# Tuning an antibody against a STAS/SEC14 domain protein

The starting design is an antibody Fv set against a largely helical face of a bacterial STAS/SEC14 domain-containing protein. Its structures, and every binding effect described here, are inferred by computation rather than observed.

Target: MPITYRVDAGEALILTTATGTLSDDDILAHKRALLDDPSVVPGMAELSDVRGVTELAVTTDGIRMFTSFDRTNARPDGRLAIVASEDFTFGTARMYQMGGAEDNVGVFRTVEEARDWLGLPTTE

Starting design: VH: QVQLVQSGAEVKKPGSSVKVSCKASGGNFSSYAIIWVRQAPGQGLEWMGRILPSSGTTNYAQKFQGRVTITADKSTTTAYMELSSLRSEDTAVYYCARGDTESFDWGLIDWGQGTLVTVSS VL: DIQMTQSPSTLSASVGDRVTITCRASQSINNWLAWYQQKPGKAPKLLIYKASTLQSGVPSRFSGSGSGTEFTLTISSLQPDDFATYYCQQTLMIPSTFGQGTKLEIK

Predicted structure:
Amino acid sequence: MPITYRVDAGEALILTTATGTLSDDDILAHKRALLDDPSVVPGMAELSDVRGVTELAVTTDGIRMFTSFDRTNARPDGRLAIVASEDFTFGTARMYQMGGAEDNVGVFRTVEEARDWLGLPTTE
Amino acid sequence: QVQLVQSGAEVKKPGSSVKVSCKASGGNFSSYAIIWVRQAPGQGLEWMGRILPSSGTTNYAQKFQGRVTITADKSTTTAYMELSSLRSEDTAVYYCARGDTESFDWGLIDWGQGTLVTVSS
Amino acid sequence: DIQMTQSPSTLSASVGDRVTITCRASQSINNWLAWYQQKPGKAPKLLIYKASTLQSGVPSRFSGSGSGTEFTLTISSLQPDDFATYYCQQTLMIPSTFGQGTKLEIK
């Protein structure tokens, strides 16, 4: 599975990891899985670590679909932080962010930056 | 092997409410999505709303927001759809259906037999 | 909401014919599309999901194709049991809207 996640109820946080080849359908399936997951509640943030992605099959049409999905079916008050250390993934995540999600999507190179943006405590 | 059995036909006056039940048997009720769809005479299918019974999370089509309430009782494996402020345009067959949340493709695999609700003055 | 438009509204055909029904989405839905068959007085029956995957127990003369905004349902050799109304449904977003239906009638 190129995308996996777990829900951390203690931090009210979805922890998502992407690896390998990542496609439009992988991302849409993930968004749909969160919508259908009864443990995912309003206000819950997501930290999505895409540093393990080696190949992108994400298209401009896909990004429009992600944005449309977010506008229609996104959980209220939830924010998404994307952690991408490589330029190709960072650039693609920035296109998604700028496609109409700038207030609710953040793009970062490190987990520490992402957690700070989400308002989460730094670990020891 | 999941079966959905709905309550019987109802005749209602305008301005009243109706509550249709949908009893599920087989499978794991807490892992389903239960969807309500209606069909006016001679017309197509219209998506009304859904519930995730394990959490009680609901989503409604905007057309029905404020008039529809979907609930579920896990102990009886029964979902309910209540539609208020009935009008003659609400005359339809009301279906419950099961979505397969494990595959995330939202095809409606199992359907109830339908419940005719007639709204007449 | 995503609008789903089917064509034709009514189709007359003979046993043995190859028939196609089309469904268009108002925006891209990738391959998140289901097809249903409905006979009078009965609940709809799922035929195809994810645009092209045949549901278990559905005869192989049914097939689906398409992605993005345009999809087709094909019956390769029409049988008497296939005279019914057919619906498409987008399954990407809630509300998961249906097309208006295509009635397939005996010629």

Residues are numbered sequentially along each chain. Heavy-chain Arg50 forms a salt bridge with target Asp36, CDR-H2 rests on target Pro38, and heavy-chain Trp106 lies against target Arg32 and Asp36. Light-chain CDR-L1 hydrogen-bonds to target Asp25 and Ser68, while the CDR-L3 backbone does so to target Arg32 and Asn73.

1. Is heavy-chain p.Ser30Asp + p.Ser54Ala + p.Thr101Lys a gain, a loss or neutral for binding? A predicted gain, and it becomes the running best. Ala54 rests on target Pro38 as serine did, position 30 still has no steady contact, and Lys101 gives up threonine's packing against target Asp36. Extra positive charge near that aspartate might help, but the contacts don't explain the gain.

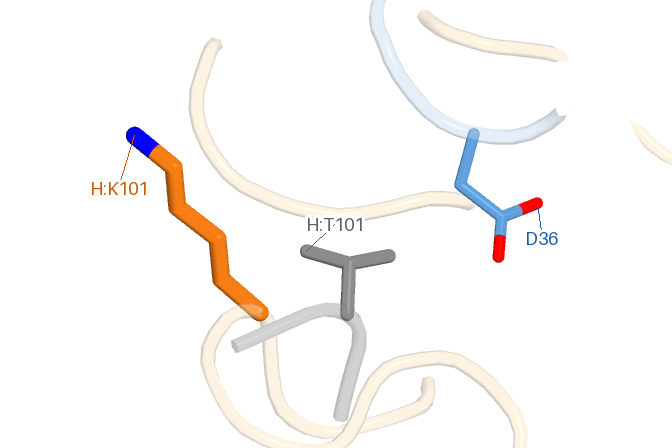
Heavy-chain p.Thr101Lys near target Asp36, with the old side chain gray, the new one orange and the target blue. Each close-up shows one of several predicted models, with close polar atoms joined by dashes; a bond that most other predictions lack is treated as absent in the text.

2. How does heavy-chain p.Asp105Tyr with light-chain p.Lys50Asn + p.Ile94Asp affect recognition of the target? Predicted recognition suffers badly, with no reliable pose. Heavy-chain Asp105 has no steady contact to lose. However, neutral asparagine cannot keep light-chain Lys50's salt bridge to target Asp25, and aspartate is a poor substitute for Ile94 against hydrophobic target Leu35. Either could contribute.

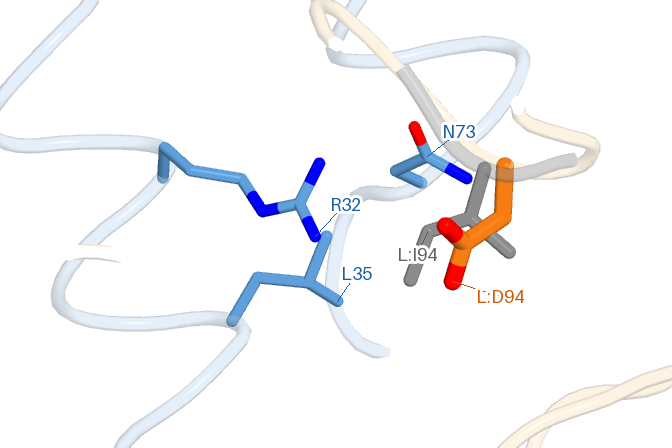
Light-chain p.Ile94Asp overlaid on the earlier pose, with target Arg32, Leu35 and Asn73.

3. True or false: heavy-chain p.Leu52Phe + p.Ala54Pro with light-chain p.Leu92Glu would outperform the running best? False, it is predicted to bind far worse and finds no convincing placement. Light-chain Leu92 normally packs against target Leu28, an unwelcoming partner for a charge. Meanwhile, a larger ring and a rigid proline may disturb CDR-H2's fit over target Asp36 and Pro38.

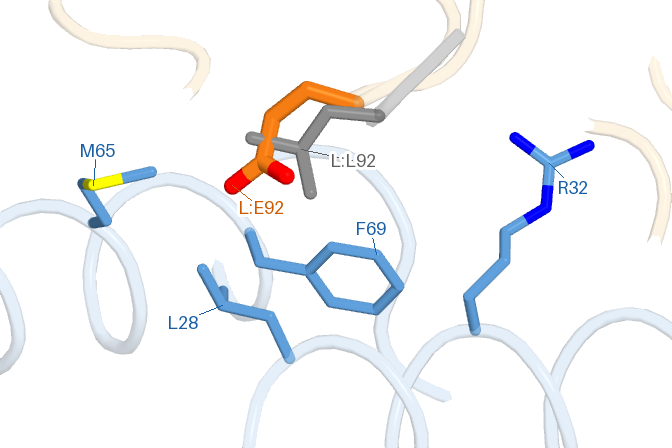
Light-chain p.Leu92Glu overlaid on the earlier pose, with target Leu28, Arg32, Met65 and Phe69.

4. Does heavy-chain p.Ser31Asn + p.Phe104Gln with light-chain p.Asn30Ser make the binder stickier? Yes, it is predicted to be stickier and becomes the running best. Light-chain Ser30 keeps the hydrogen bond to target Asp25 while shedding asparagine's contact with target Met65, so a small polar group seems sufficient. Neither heavy-chain position has a steady contact before or after, leaving the gain unexplained.

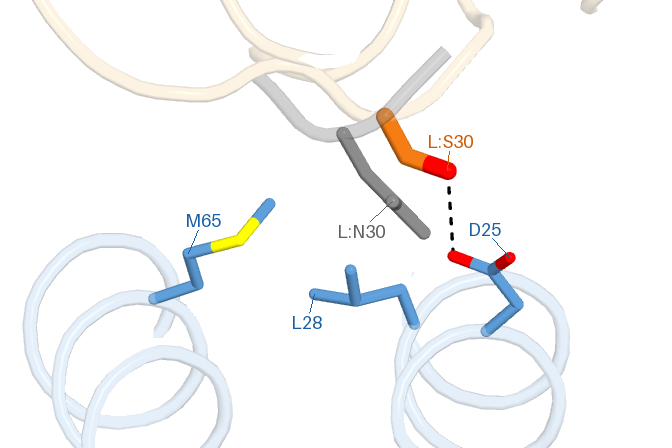
Light-chain p.Asn30Ser with target Asp25, Leu28 and Met65.

5. Is heavy-chain p.Gly99Ser with light-chain p.Asn31Ser + p.Met93Phe a better binder than the running best? Yes, it is predicted to be better and is carried forward. Light-chain Phe93 keeps target Phe69 and trades target Ser68 for Thr72, plausibly benefiting from aromatic packing. Heavy-chain Ser99 grazes target Asp36, while light-chain Ser31 stays clear. Elsewhere, heavy-chain Trp106 picks up target Ala29 and Ala33, and light-chain Trp32 shifts its packing from target Arg32 to Asp25. No single substitution can claim the credit.

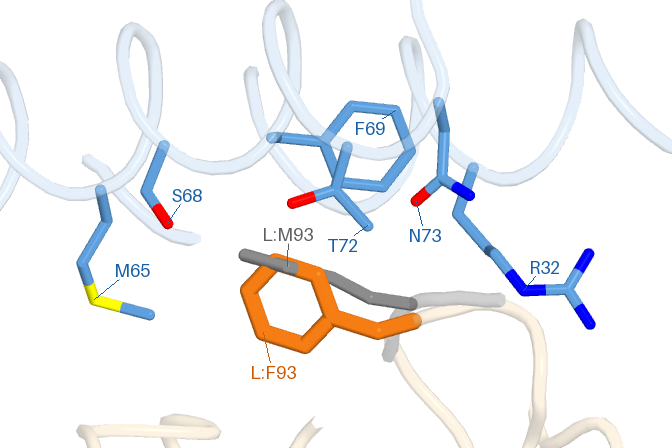
Light-chain p.Met93Phe with target Ser68, Phe69, Thr72 and nearby residues.

6. Is heavy-chain p.Leu52Gly + p.Ser55Lys with light-chain p.Phe93Asp deleterious to binding? Yes, severely so in the prediction, which yields no trustworthy complex. Glycine removes the side chain lying against target Asp36, and lysine puts a long, charged group where serine meets target Pro38. Aspartate also replaces the ring packed against target Phe69 and Thr72, probably sacrificing hydrophobic contact.

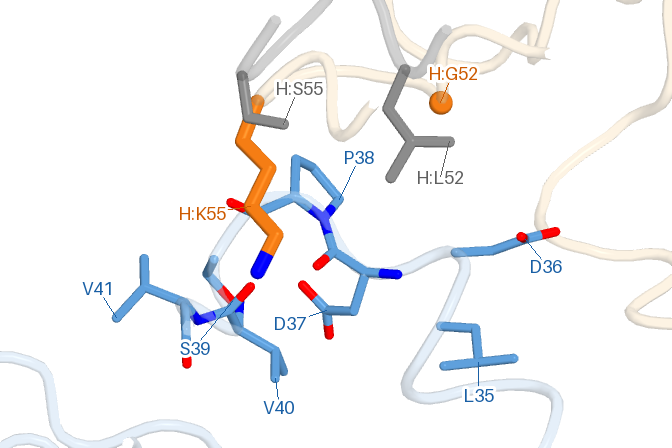
Heavy-chain p.Leu52Gly + p.Ser55Lys overlaid on the earlier pose, with target Leu35 through Val41.

7. Gain, loss or neutral: heavy-chain p.Leu52Ile + p.Ser99Ile with light-chain p.Ser30Met? A large predicted loss. Heavy-chain Ile52 adds target Pro38 to its Asp36 contact, and Ile99 brushes target Arg32 and Asp36. Light-chain Met30 packs against target Asp24, Leu28 and Met65 but forfeits the hydrogen bond to Asp25, although light-chain Trp32 gains one. Light-chain Leu92 loses its backbone bond to target Arg32, and light-chain Ser28 leaves target Met65. The added packing apparently cannot compensate.

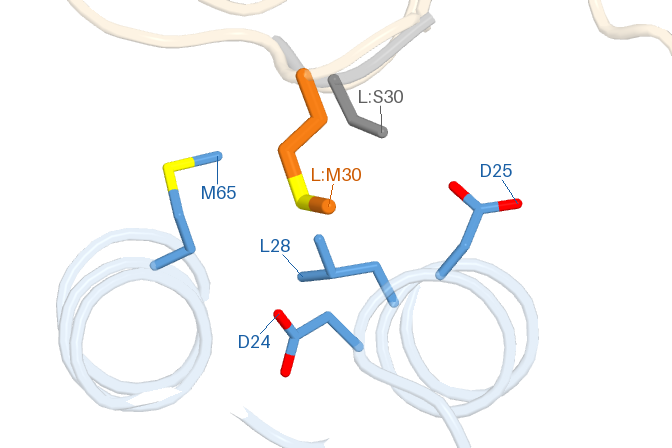
Light-chain p.Ser30Met with target Asp24, Asp25, Leu28 and Met65.

8. What happens to recognition with heavy-chain p.Lys101Trp and light-chain p.Thr91Glu + p.Phe93Tyr? It is predicted to fall sharply, and the pose becomes uncertain. Bulky tryptophan replaces a lysine that only skims target Asp36 and Pro38. Glutamate might attract target Arg32, but could equally distort the backbone through which Thr91 holds it. Tyrosine adds a hydroxyl to the ring meeting target Phe69 and Thr72. The culprit is unclear.

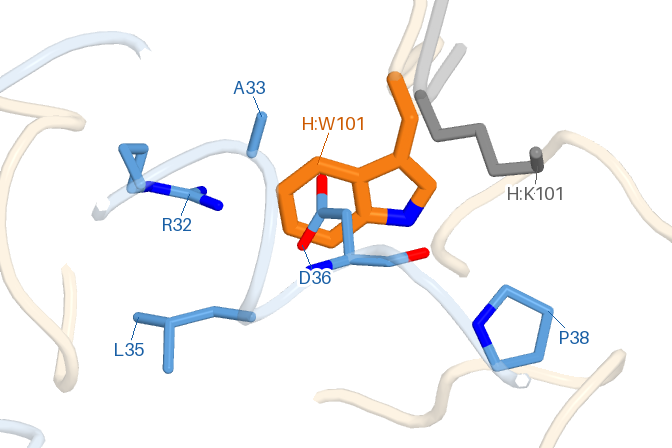
Heavy-chain p.Lys101Trp overlaid on the earlier pose, with target Arg32, Asp36, Pro38 and their neighbours.

9. True or false: heavy-chain p.Trp106Asp with light-chain p.Ser28Asn + p.Leu92Phe would beat the running best? False, it is expected to fall far short, with no dependable pose. Heavy-chain Trp106 covers target Ala29, Arg32 and Ala33 and hydrogen-bonds to Asp36. Aspartate offers much less surface and would likely repel Asp36. The light-chain substitutions also add bulk beside target Met65 and Phe69.

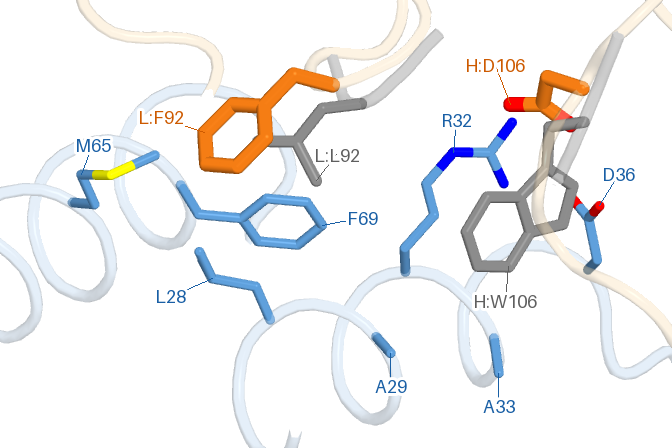
Heavy-chain p.Trp106Asp and light-chain p.Leu92Phe overlaid on the earlier pose, with target Arg32, Asp36, Phe69 and surrounding residues.

10. Does heavy-chain p.Trp106Tyr with light-chain p.Leu92Ser + p.Ile94His make the antibody stickier? No, it is predicted to be much less sticky, and its placement is unresolved. Tyrosine is aromatic but smaller than tryptophan. Serine and histidine replace hydrophobic side chains resting on target Phe69 and Leu35, respectively. They may also unsettle the CDR-L3 backbone bonds to target Arg32 and Asn73.

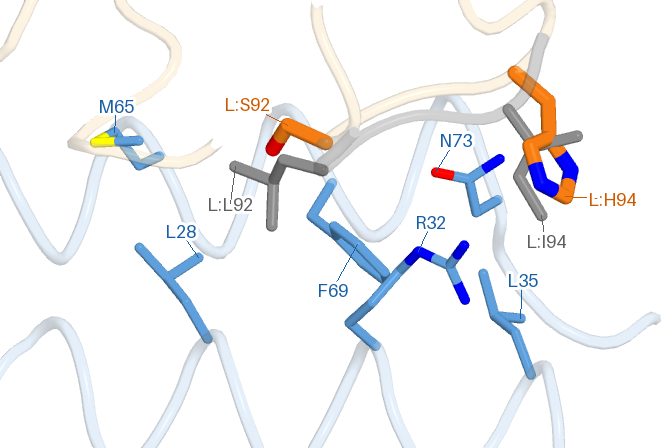
Light-chain p.Leu92Ser + p.Ile94His overlaid on the earlier pose, with target Arg32, Leu35, Phe69, Asn73 and nearby residues.

11. Does heavy-chain p.Lys101Glu + p.Trp106Tyr with light-chain p.Ile29Tyr bind better than the running best? No, it is a far poorer binder by prediction. Heavy-chain Glu101 gains a salt bridge to target Arg32 but sits near like-charged Asp36. Heavy-chain Tyr106 retains only Arg32, losing both alanines and the Asp36 hydrogen bond. Light-chain Tyr29, like isoleucine, merely grazes target Met65. Other light-chain contacts shuffle, and heavy-chain Arg50 loses its bond to target Leu35's backbone. The new salt bridge seems a poor trade.

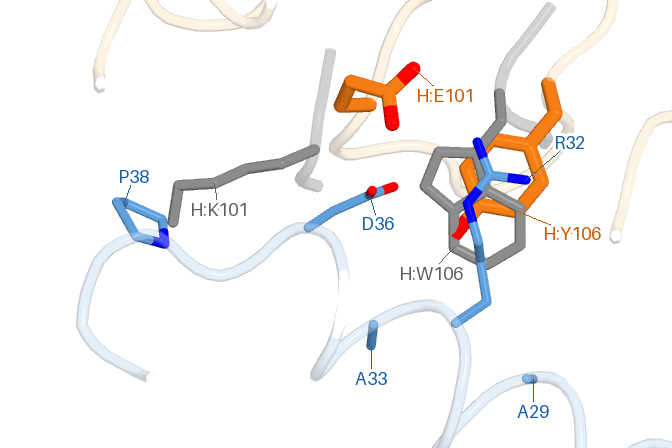
Heavy-chain p.Lys101Glu + p.Trp106Tyr with target Ala29, Arg32, Ala33, Asp36 and Pro38.

12. Is heavy-chain p.Leu52Arg with light-chain p.Thr91Val + p.Leu92Lys deleterious? Yes, predicted binding drops steeply and no credible pose emerges. Arginine could in principle pair with target Asp36, but heavy-chain Arg50 already does. Light-chain Thr91 and Leu92 both hold target Arg32 through their backbone. Valine removes a hydroxyl from that loop, while lysine may bring repulsion from Arg32 and suit target Phe69 less well than leucine.

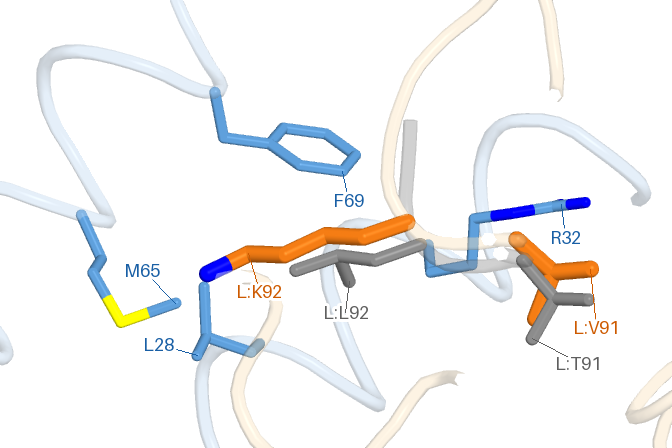
Light-chain p.Thr91Val + p.Leu92Lys overlaid on the earlier pose, with target Leu28, Arg32, Met65 and Phe69.

13. Should heavy-chain p.Arg50Gln with light-chain p.Ile29Val + p.Ser30Pro count as a gain, a loss or neutral? A heavy predicted loss, without a reliable binding mode. Glutamine would relieve heavy-chain Arg50's closeness to like-charged target Arg32, but cannot form its salt bridge to Asp36. Proline cannot donate light-chain Ser30's hydrogen bond to target Asp25. These seem likelier causes than trimming Ile29, which hardly reaches target Met65.

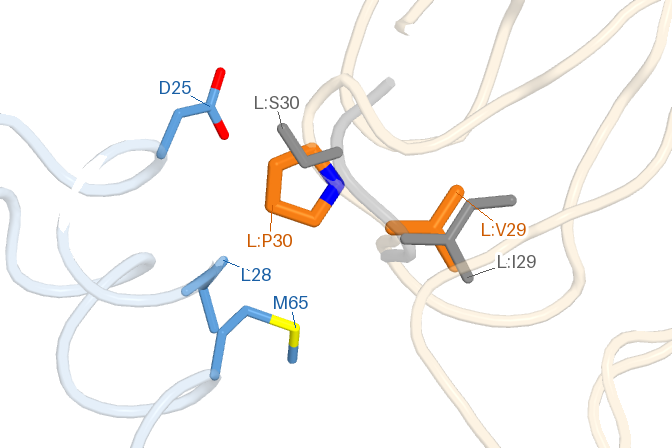
Light-chain p.Ile29Val + p.Ser30Pro with target Asp25, Leu28 and Met65.

14. How well does heavy-chain p.Ala54Lys + p.Ser55Tyr with light-chain p.Ile94Thr recognise the target? Far worse, according to the prediction, which cannot place it with confidence. Two large side chains replace the small pair on target Pro38 and may crowd it. Threonine keeps isoleucine's branching but offers less hydrophobic surface to target Arg32 and Leu35.

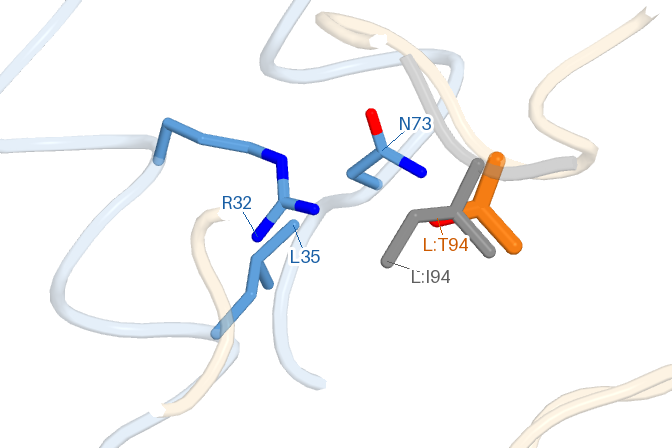
Light-chain p.Ile94Thr overlaid on the earlier pose, with target Arg32, Leu35 and Asn73.

The overall best is variant 5, which also carries the substitutions from variants 1 and 4. It has a confidently modelled interface and is predicted to bind far better than the start.

Final design: VH: QVQLVQSGAEVKKPGSSVKVSCKASGGNFDNYAIIWVRQAPGQGLEWMGRILPASGTTNYAQKFQGRVTITADKSTTTAYMELSSLRSEDTAVYYCARSDKESQDWGLIDWGQGTLVTVSS VL: DIQMTQSPSTLSASVGDRVTITCRASQSISSWLAWYQQKPGKAPKLLIYKASTLQSGVPSRFSGSGSGTEFTLTISSLQPDDFATYYCQQTLFIPSTFGQGTKLEIK

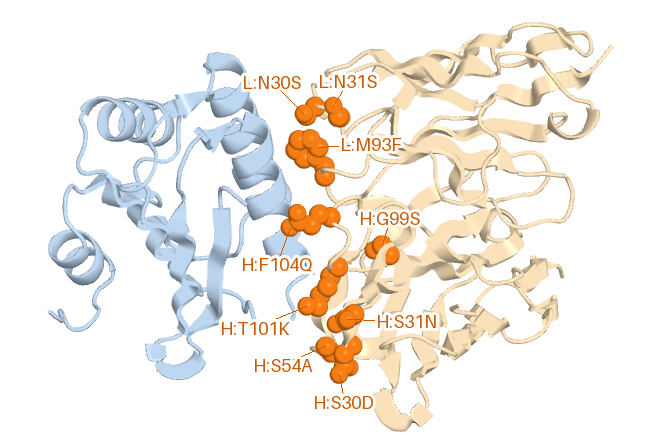
The final complex, with the target pale blue, the binder pale orange and side chains that differ from the start as orange spheres.

So what does this target want? Substitutions always came in groups, so preferences at single positions are inferences. On the heavy chain, the predictions favor a positive Arg50 and a broad, hydrogen-bonding Trp106 at target Asp36, with leucine at 52 and small residues at 54 and 55 beside target Pro38.

On the light chain, they favor a small hydrogen-bond donor at 30 for target Asp25, and Trp32 along the same helix. CDR-L3 does best with Thr91 followed by hydrophobic Leu92, Phe93 and Ile94, which together cover target Leu35, Phe69 and Thr72 and present backbone to Arg32 and Asn73.

The predictions argue against charged or polar replacements at light-chain 92 to 94, bulk beside target Pro38, shrinking heavy-chain Trp106, and trading away established hydrogen bonds for extra packing or a new salt bridge.